User: What does the starting design look like, and how does it sit on glutathione peroxidase?

Target: MSSFYDLKPLDKTGQPYDFAQLKGKVVLIVNVASKCGFTPQYKGLEELYQKYRDRGLVIIGFPCNQFAKQEPGTDEEIASFCSLNYGVDFPIMKKIDVNGDNTDPVYKFLKSKKSGLLGFKGIKWNFEKFLVDKNGEVVGRFSSVKTPESLEPEIEKLL

Starting binder: MSREELERRLRRLRRQFEATLMLYNKTGLEIQWVKWRMKEVLKRNGGDVNSPEMRRLMRRLMRLQAKSARAARRLVRLAIQILRTMAELARMQ

Computed backbone of the complex, before any changes:
């Protein structure tokens, strides 16, 4: 059985990102939309990262397009603001699957450690968050609707 | 009801719960985006809460909040049905 620190997902250039370098860090792992960083959650994650990066927080984004279906016309106003303001400074990995037969080993590990509602392990939408303590233990799993800002107390407890 | 019938019911209920939870999560993110957009619009228009753009955003927010509430109620109903079905299966051990 692998530990968290044995995981080596690929970064967006295809090179291994060795999780052994994360020893002693608090890690927030988030599945993110693969095409666009426009959402308030990207902004909130970047602000959280900037506030805590020097105190040992690492945020890792895993792009995933398994939730990319859009209702026609529902997002017209949203899409007009998609492109402009959300560069992030935390690591973004290579695009992966988080559910199904080809689930990335990182997400197999994370889901094995924390279930969602009613014991469901599957990821239910973009921006689910897993919180990992300084010893590599998965200590929290938070739904898409939990804002990054609201995680600050949980992160403070672990730093 | 037989074990097989209960297991089929549980699978159906779990699929319905999963689909509804995905809708609930999507709607929640849309609500967060609309609230953020409203803040941006207020910054640009000097705090005018009655502009046409603000009224459109408020109507959209109200529709999304109603959709979220309906999804939440359905999640509760499905969760109760799932737990009852699981309890019945456990008693057949």
């Amino acid at each position: 059985m692998s530990s968290f620190y044995d995981l080596k997902p690929l970064d967006k250039t295809g090179q291994p990102y060795d999780f052994a370098q994360l020893k002693g860090k608090v890690v927030l792992i988030v599945n993110v939309a693969s095409k666009c960083g426009f959402t308030p959650q990207y902004k909130g994650l970047e602000e959280l990262y900037q506030k805590y990066r020097d105190r040992g927080l690492v945020i890792i984004g895993f792009p995933c397009n398994q939730f990319a279906k859009q209702e026609p016309g529902t997002d017209e106003e949203i899409a007009s603001f998609c492109s402009l303001n959300y560069g992030v400074d935390f690591p973004i990995m290579k695009k992966i699957d988080v559910n199904g037969d080809n689930t990335d080993p990182v997400y197999k590990f994370l889901k094995s450690k924390k279930s969602g509602l009613l014991g469901f392990k599957g990821i239910k939408w973009n921006f689910e968050k897993f919180l990992v303590d300084k010893n590599g233990e998965v200590v929290g799993r938070f739904s898409s609707v939990k804002t990054p800002e609201s995680l600050e107390p949980e992160i403070e407890k672990l730093l | 009801m037989s074990r097989e019938e209960l297991e089929r019911r549980l699978r159906r209920l779990r699929r319905q719960f999963e689909a509804t939870l995905m809708l609930y999560n999507k709607t929640g993110l849309e609500i967060q985006w609309v609230k953020w957009r409203m803040k941006e619009v207020l910054k640009r228009n000097g705090g005018d809460v009655n502009s046409p753009e603000m009224r459109r955003l408020m109507r959209r927010l109200m529709r999304l909040q109603a959709k979220s509430a309906r999804a939440a109620r359905r999640l509760v109903r499905l969760a109760i049905q799932i737990l009852r079905t699981m309890a019945e299966l456990a008693r057949m051990q």

Model: It is a 93-residue helical minibinder that lays its first helix across a site made mostly of loops. Binder F17 rests on target L117, L118 and F120, the middle of the helix covers target K124 and W125, and binder Q32 and W36 reach target Q41 and P40. All structures and binding effects here are computed, not measured.

User: What's the likely effect of E to R at position 18 with K to R at position 26? Binder E18 forms a salt bridge with target K124, and K26 lies against target W125.

Model: Likely a large loss in binding, with no reliable pose. R18 may repel target K124, though the paired mutations share the blame.

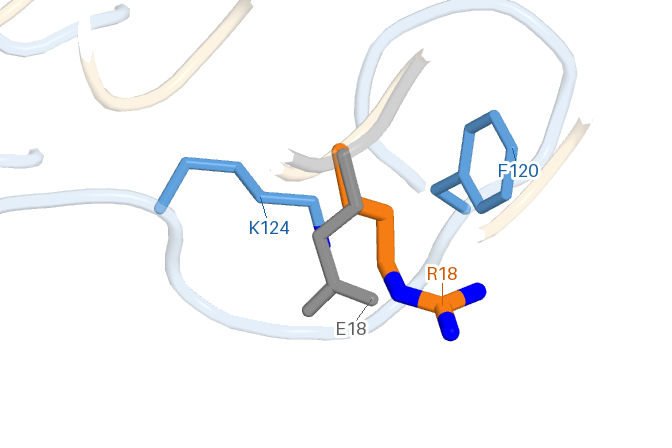
E to R at position 18 overlaid on the earlier pose near target F120 and K124, with the old side chain gray, the new orange and target residues blue. Only one of the repeated predictions is pictured each time, with dashes for its possible hydrogen bonds; the text goes by what most predictions agree on, which may be fewer bonds.

User: Do R to K at position 14 and R to D at position 44 favour binding? R14 touches target F120, while R44 has no stable partner.

Model: They favour it in the prediction, so this becomes the running best. K14 still touches target F120, D44 stays unpartnered, and binder W33 leaves target I78 and F81. None of this clearly explains the gain.

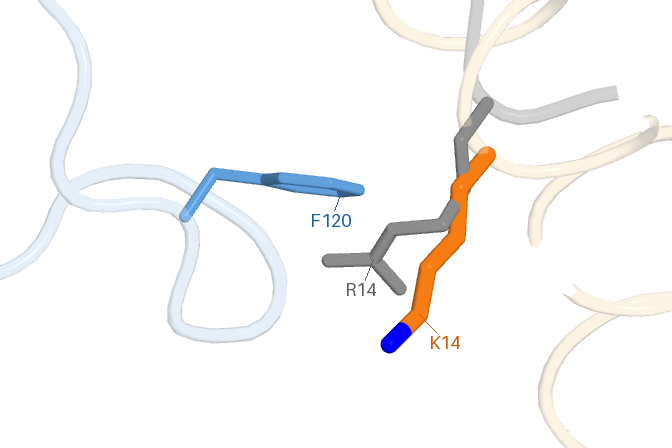
R to K at position 14, beside target F120.

User: G28 grazes target V145. Is the mutant with G to D at position 28 a poorer binder than the running best?

Model: Yes, predicted to be far poorer, with no dependable pose. There is probably little room for a side chain here, especially a charged one facing valine.

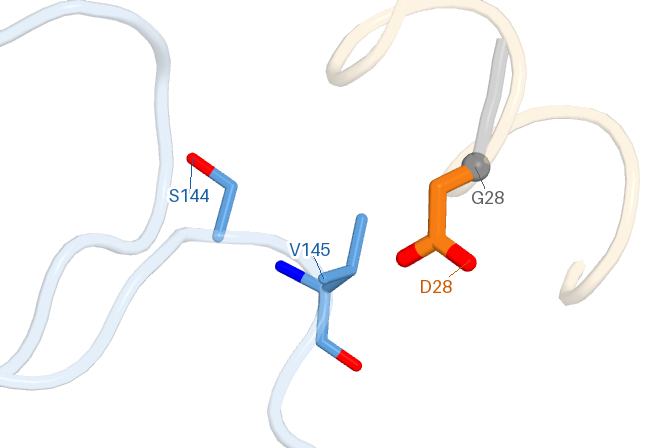
G to D at position 28, overlaid on the earlier pose near target S144 and V145.

User: If we introduce R to W at position 60, should we expect improvement? In the running best, R60 has no lasting contact.

Model: No, expect no meaningful change, so R60 stays. W60 only brushes target E77, suggesting a peripheral position.

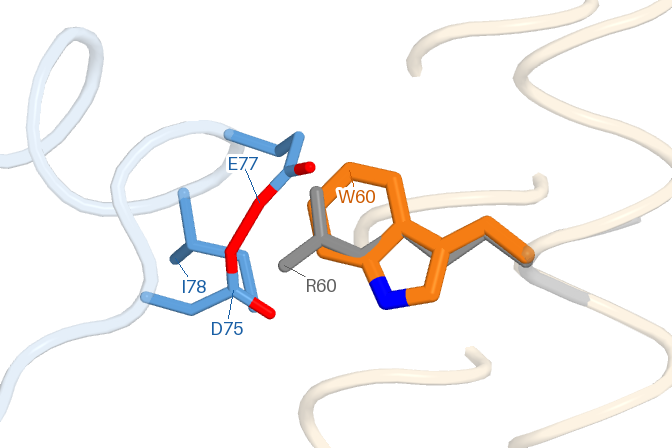
R to W at position 60 near target D75, E77 and I78, with the old binder overlaid on the new pose.

User: I82 lightly touches target L118. How does I to L at position 82 rank against the running best?

Model: The running best is predicted to bind more strongly. L82 skims target L118 and F120, and binder R60 gains a salt bridge to target E77, so the contacts leave the decline unexplained.

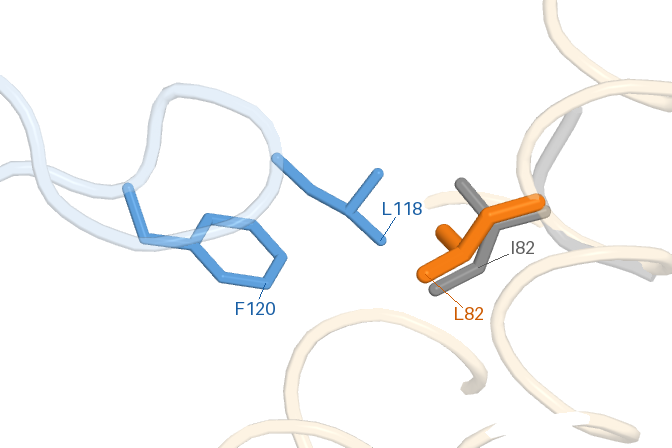
I to L at position 82, near target L118 and F120.

User: What's the likely effect of K to I at position 26 with G to L at position 28? The old residues meet target W125 and, faintly, V145.

Model: Likely a large loss, with no trustworthy pose. Crowding at 28 would fit the aspartate result, although I26 may contribute.

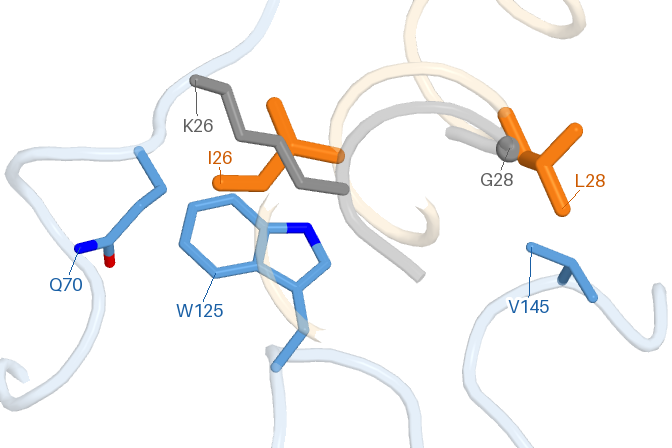
K to I at position 26 and G to L at position 28, with target Q70, W125 and V145.

User: Do L to F at position 29 and R to M at position 60 favour binding? L29 nestles against target Q41 and S144, while R60 is unpartnered.

Model: They strongly disfavour it in the model, and the pose becomes uncertain. Since position 60 tolerates tryptophan, F29 is the likelier cause.

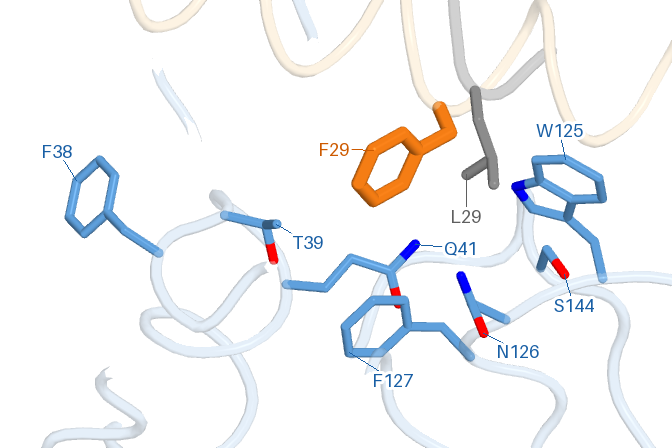
L to F at position 29, with target residues including Q41, W125 and S144.

User: Is L to F at position 29 alone, at that same Q41 and S144 contact, a poorer binder?

Model: Yes, predicted to be far poorer, again without a reliable pose. This mutation suffices, perhaps because a rigid ring cannot fit where leucine does.

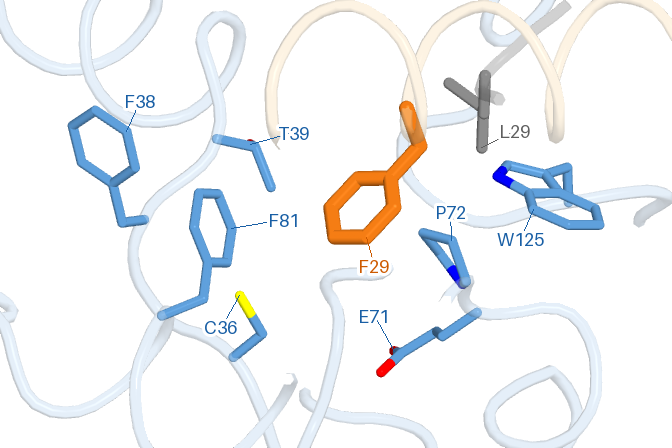
L to F at position 29, with target residues including F38, T39 and W125.

User: Should we expect improvement from E to G at position 18 with K to L at position 26? E18 touches target F120 and pairs with K124, and K26 touches W125.

Model: No, expect a steep decline, with no convincing pose. Glycine removes the salt bridge and may loosen the helix, but its effect is not separable from L26's.

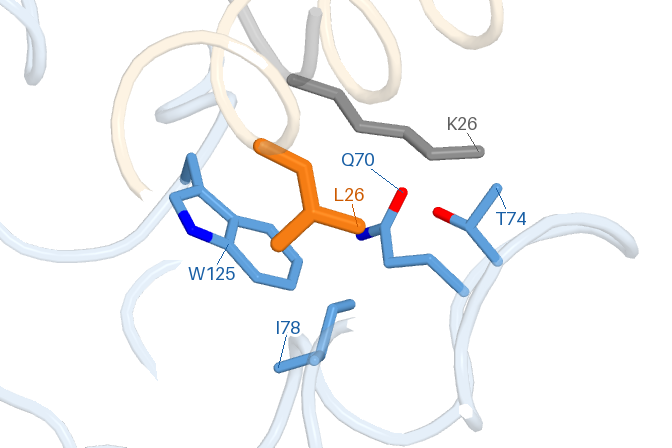
K to L at position 26, with target Q70, T74, I78 and W125.

User: How does F to N at position 17 with W to Y at position 33 rank? F17 covers target L117, L118 and F120, and W33 now rests on target P72 and G73.

Model: The running best appears far stronger, and the mutant has no credible pose. Both side chains shrink, so either could leave nonpolar surface uncovered.

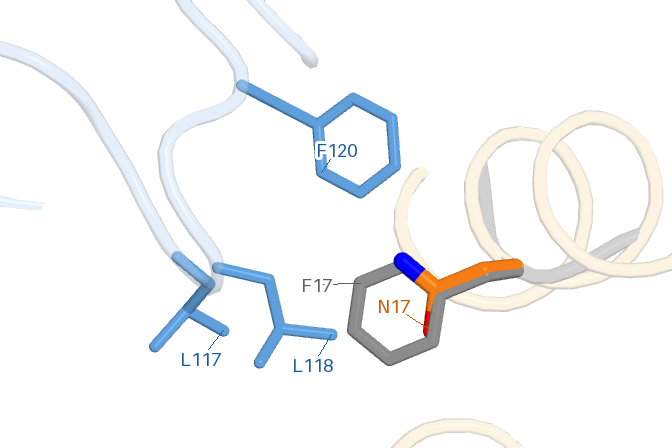
F to N at position 17, overlaid on the earlier pose near target L117, L118 and F120.

User: What's the likely effect of K to I at position 26 with I to Y at position 82? K26 contacts target W125, and I82 grazes L118.

Model: Likely a loss in binding. I26 keeps target W125, and Y82 and binder L83 settle on target L118, with Y82 also reaching F120. However, binder M22 loses target K124. The pose survives I26, which further implicates L28 in the earlier pair.

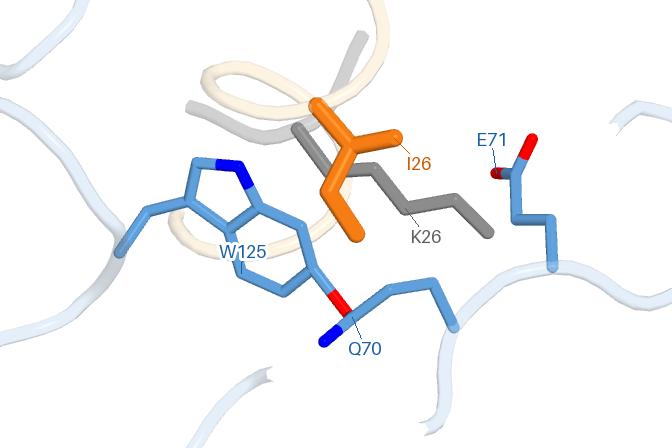
K to I at position 26, with target Q70, E71 and W125.

User: M86 has no consistent target contact. Does M to R at position 86 favour binding?

Model: It strongly favours predicted binding, and becomes the running best. R86 hydrogen-bonds to the backbone of target L118. Its long side chain probably reaches an exposed loop carbonyl, anchoring the second helix.

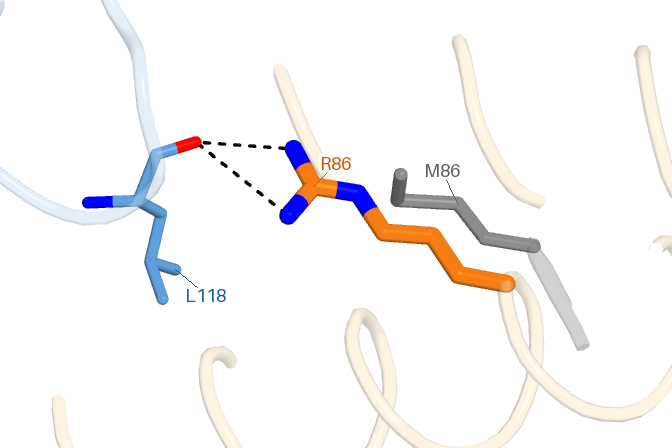
M to R at position 86, beside target L118.

User: Is F to H at position 17 with L to E at position 21 a poorer binder? F17 sits on target L117, L118 and F120, and L21 on L117 and K124.

Model: No, it is predicted to be better, and both mutations carry forward. H17 keeps all three contacts, perhaps because it is still a flat ring. E21 keeps its neighbours and takes over the salt bridge to target K124 from binder E18, which also leaves target F120. Binder A79 gains target L118. The relocated charge pair may help, but neither mutation is isolated.

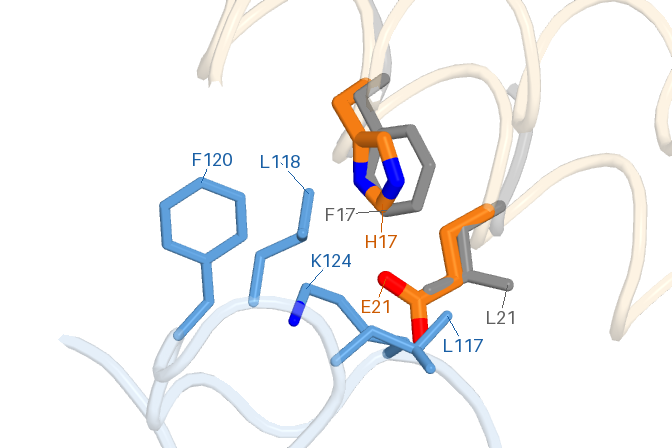
F to H at position 17 and L to E at position 21, with target L117, L118, F120 and K124.

User: M22 lies across target K124 and W125. Should we expect improvement from M to T at position 22?

Model: No, expect a decline. T22 still touches target W125 and hydrogen-bonds to the K124 backbone, while binder N25 gains a bond to the target S144 backbone. These apparently cannot replace methionine's long, flexible, nonpolar surface.

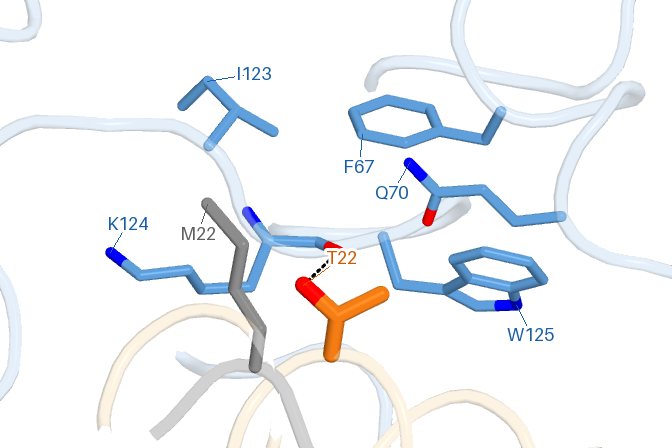
M to T at position 22, with target residues including F67, K124 and W125.

User: How does M to D at position 22 with R to E at position 86 rank? M22 covers target K124 and W125, and R86 bonds to the L118 backbone.

Model: The running best is predicted to be far stronger, and the mutant's pose is unreliable. Either could be responsible: aspartate offers little nonpolar surface, and glutamate cannot donate arginine's hydrogen bond.

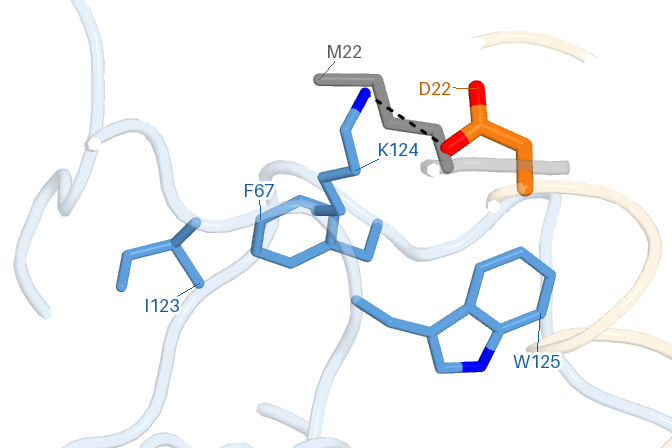
M to D at position 22, with target F67, I123, K124 and W125.

User: What's the likely effect of E to D at position 18? E18 now simply leans on target K124.

Model: Likely no real change, so E18 stays. D18 forms a salt bridge with target K124, which may add little once binder E21 supplies one.

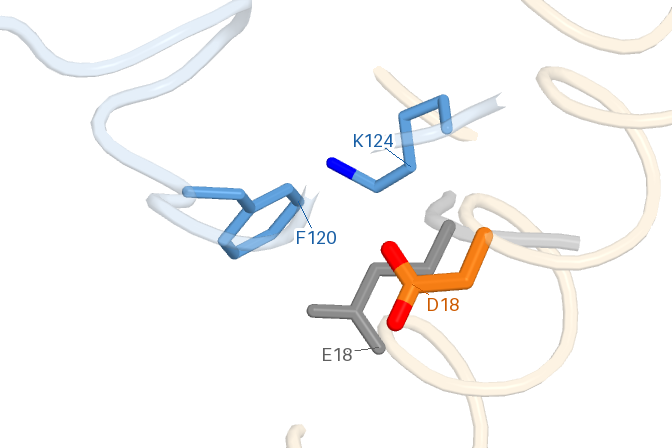
E to D at position 18, near target F120 and K124.

User: Q32 hydrogen-bonds to target Q41 and the V145 backbone. Does Q to W at position 32 favour binding?

Model: It is predicted to disfavour it. W32 presses against target Q41 and T147 but loses both hydrogen bonds, which seem worth more than bulk.

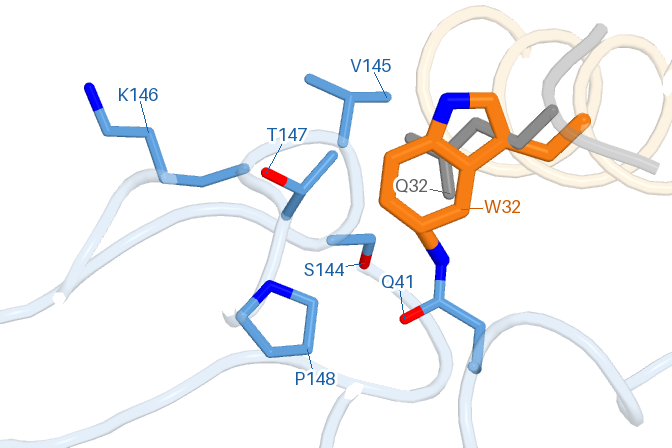
Q to W at position 32, with target residues including Q41, V145 and T147.

User: Is M to Y at position 22 with K to F at position 26 a poorer binder? Both old residues touch target W125, and M22 also meets K124.

Model: Yes, predicted to be much poorer, with no secure pose. Two added rings may crowd target W125, though one alone could be at fault.

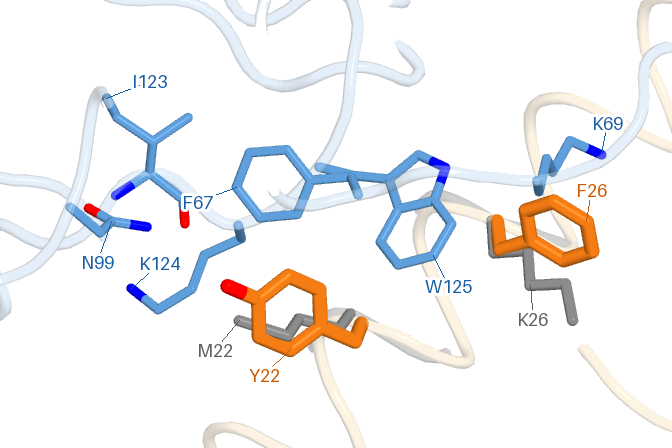
M to Y at position 22 and K to F at position 26, overlaid on the earlier pose near target residues including K124 and W125.

User: Which design comes out best overall?

Model: The one carrying K14, H17, E21, D44 and R86. Its modelled interface is confident, and its predicted binding is far better than the starting design's.

Final binder: MSREELERRLRRLKRQHEATEMLYNKTGLEIQWVKWRMKEVLKDNGGDVNSPEMRRLMRRLMRLQAKSARAARRLVRLAIQILRTRAELARMQ

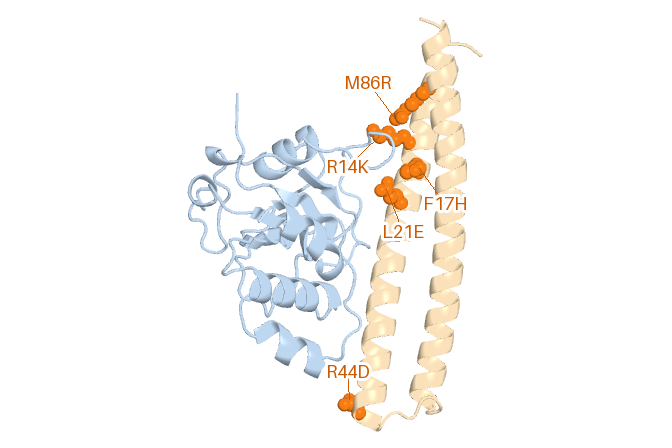
The final complex, with the target pale blue, the binder pale orange and side chains that differ from the start as orange spheres.

User: What does this target want from a binder?

Model: The predictions favour a ring at binder position 17 over target L117, L118 and F120, an acid at 21 or 18 beside target K124, and arginine at 86 for the target L118 backbone. They favour methionine at 22 against target W125, glycine at 28, leucine at 29, and glutamine at 32 for its hydrogen bonds. Binder W33 and W36 cover the area around target P40, and I82 is preferred to leucine beside target L118.

They disfavour added bulk at 28, 29 and 32, and a short polar residue at 22. Every replacement of binder K26 is predicted to fare worse, but always alongside another mutation, so keeping it is only a precaution.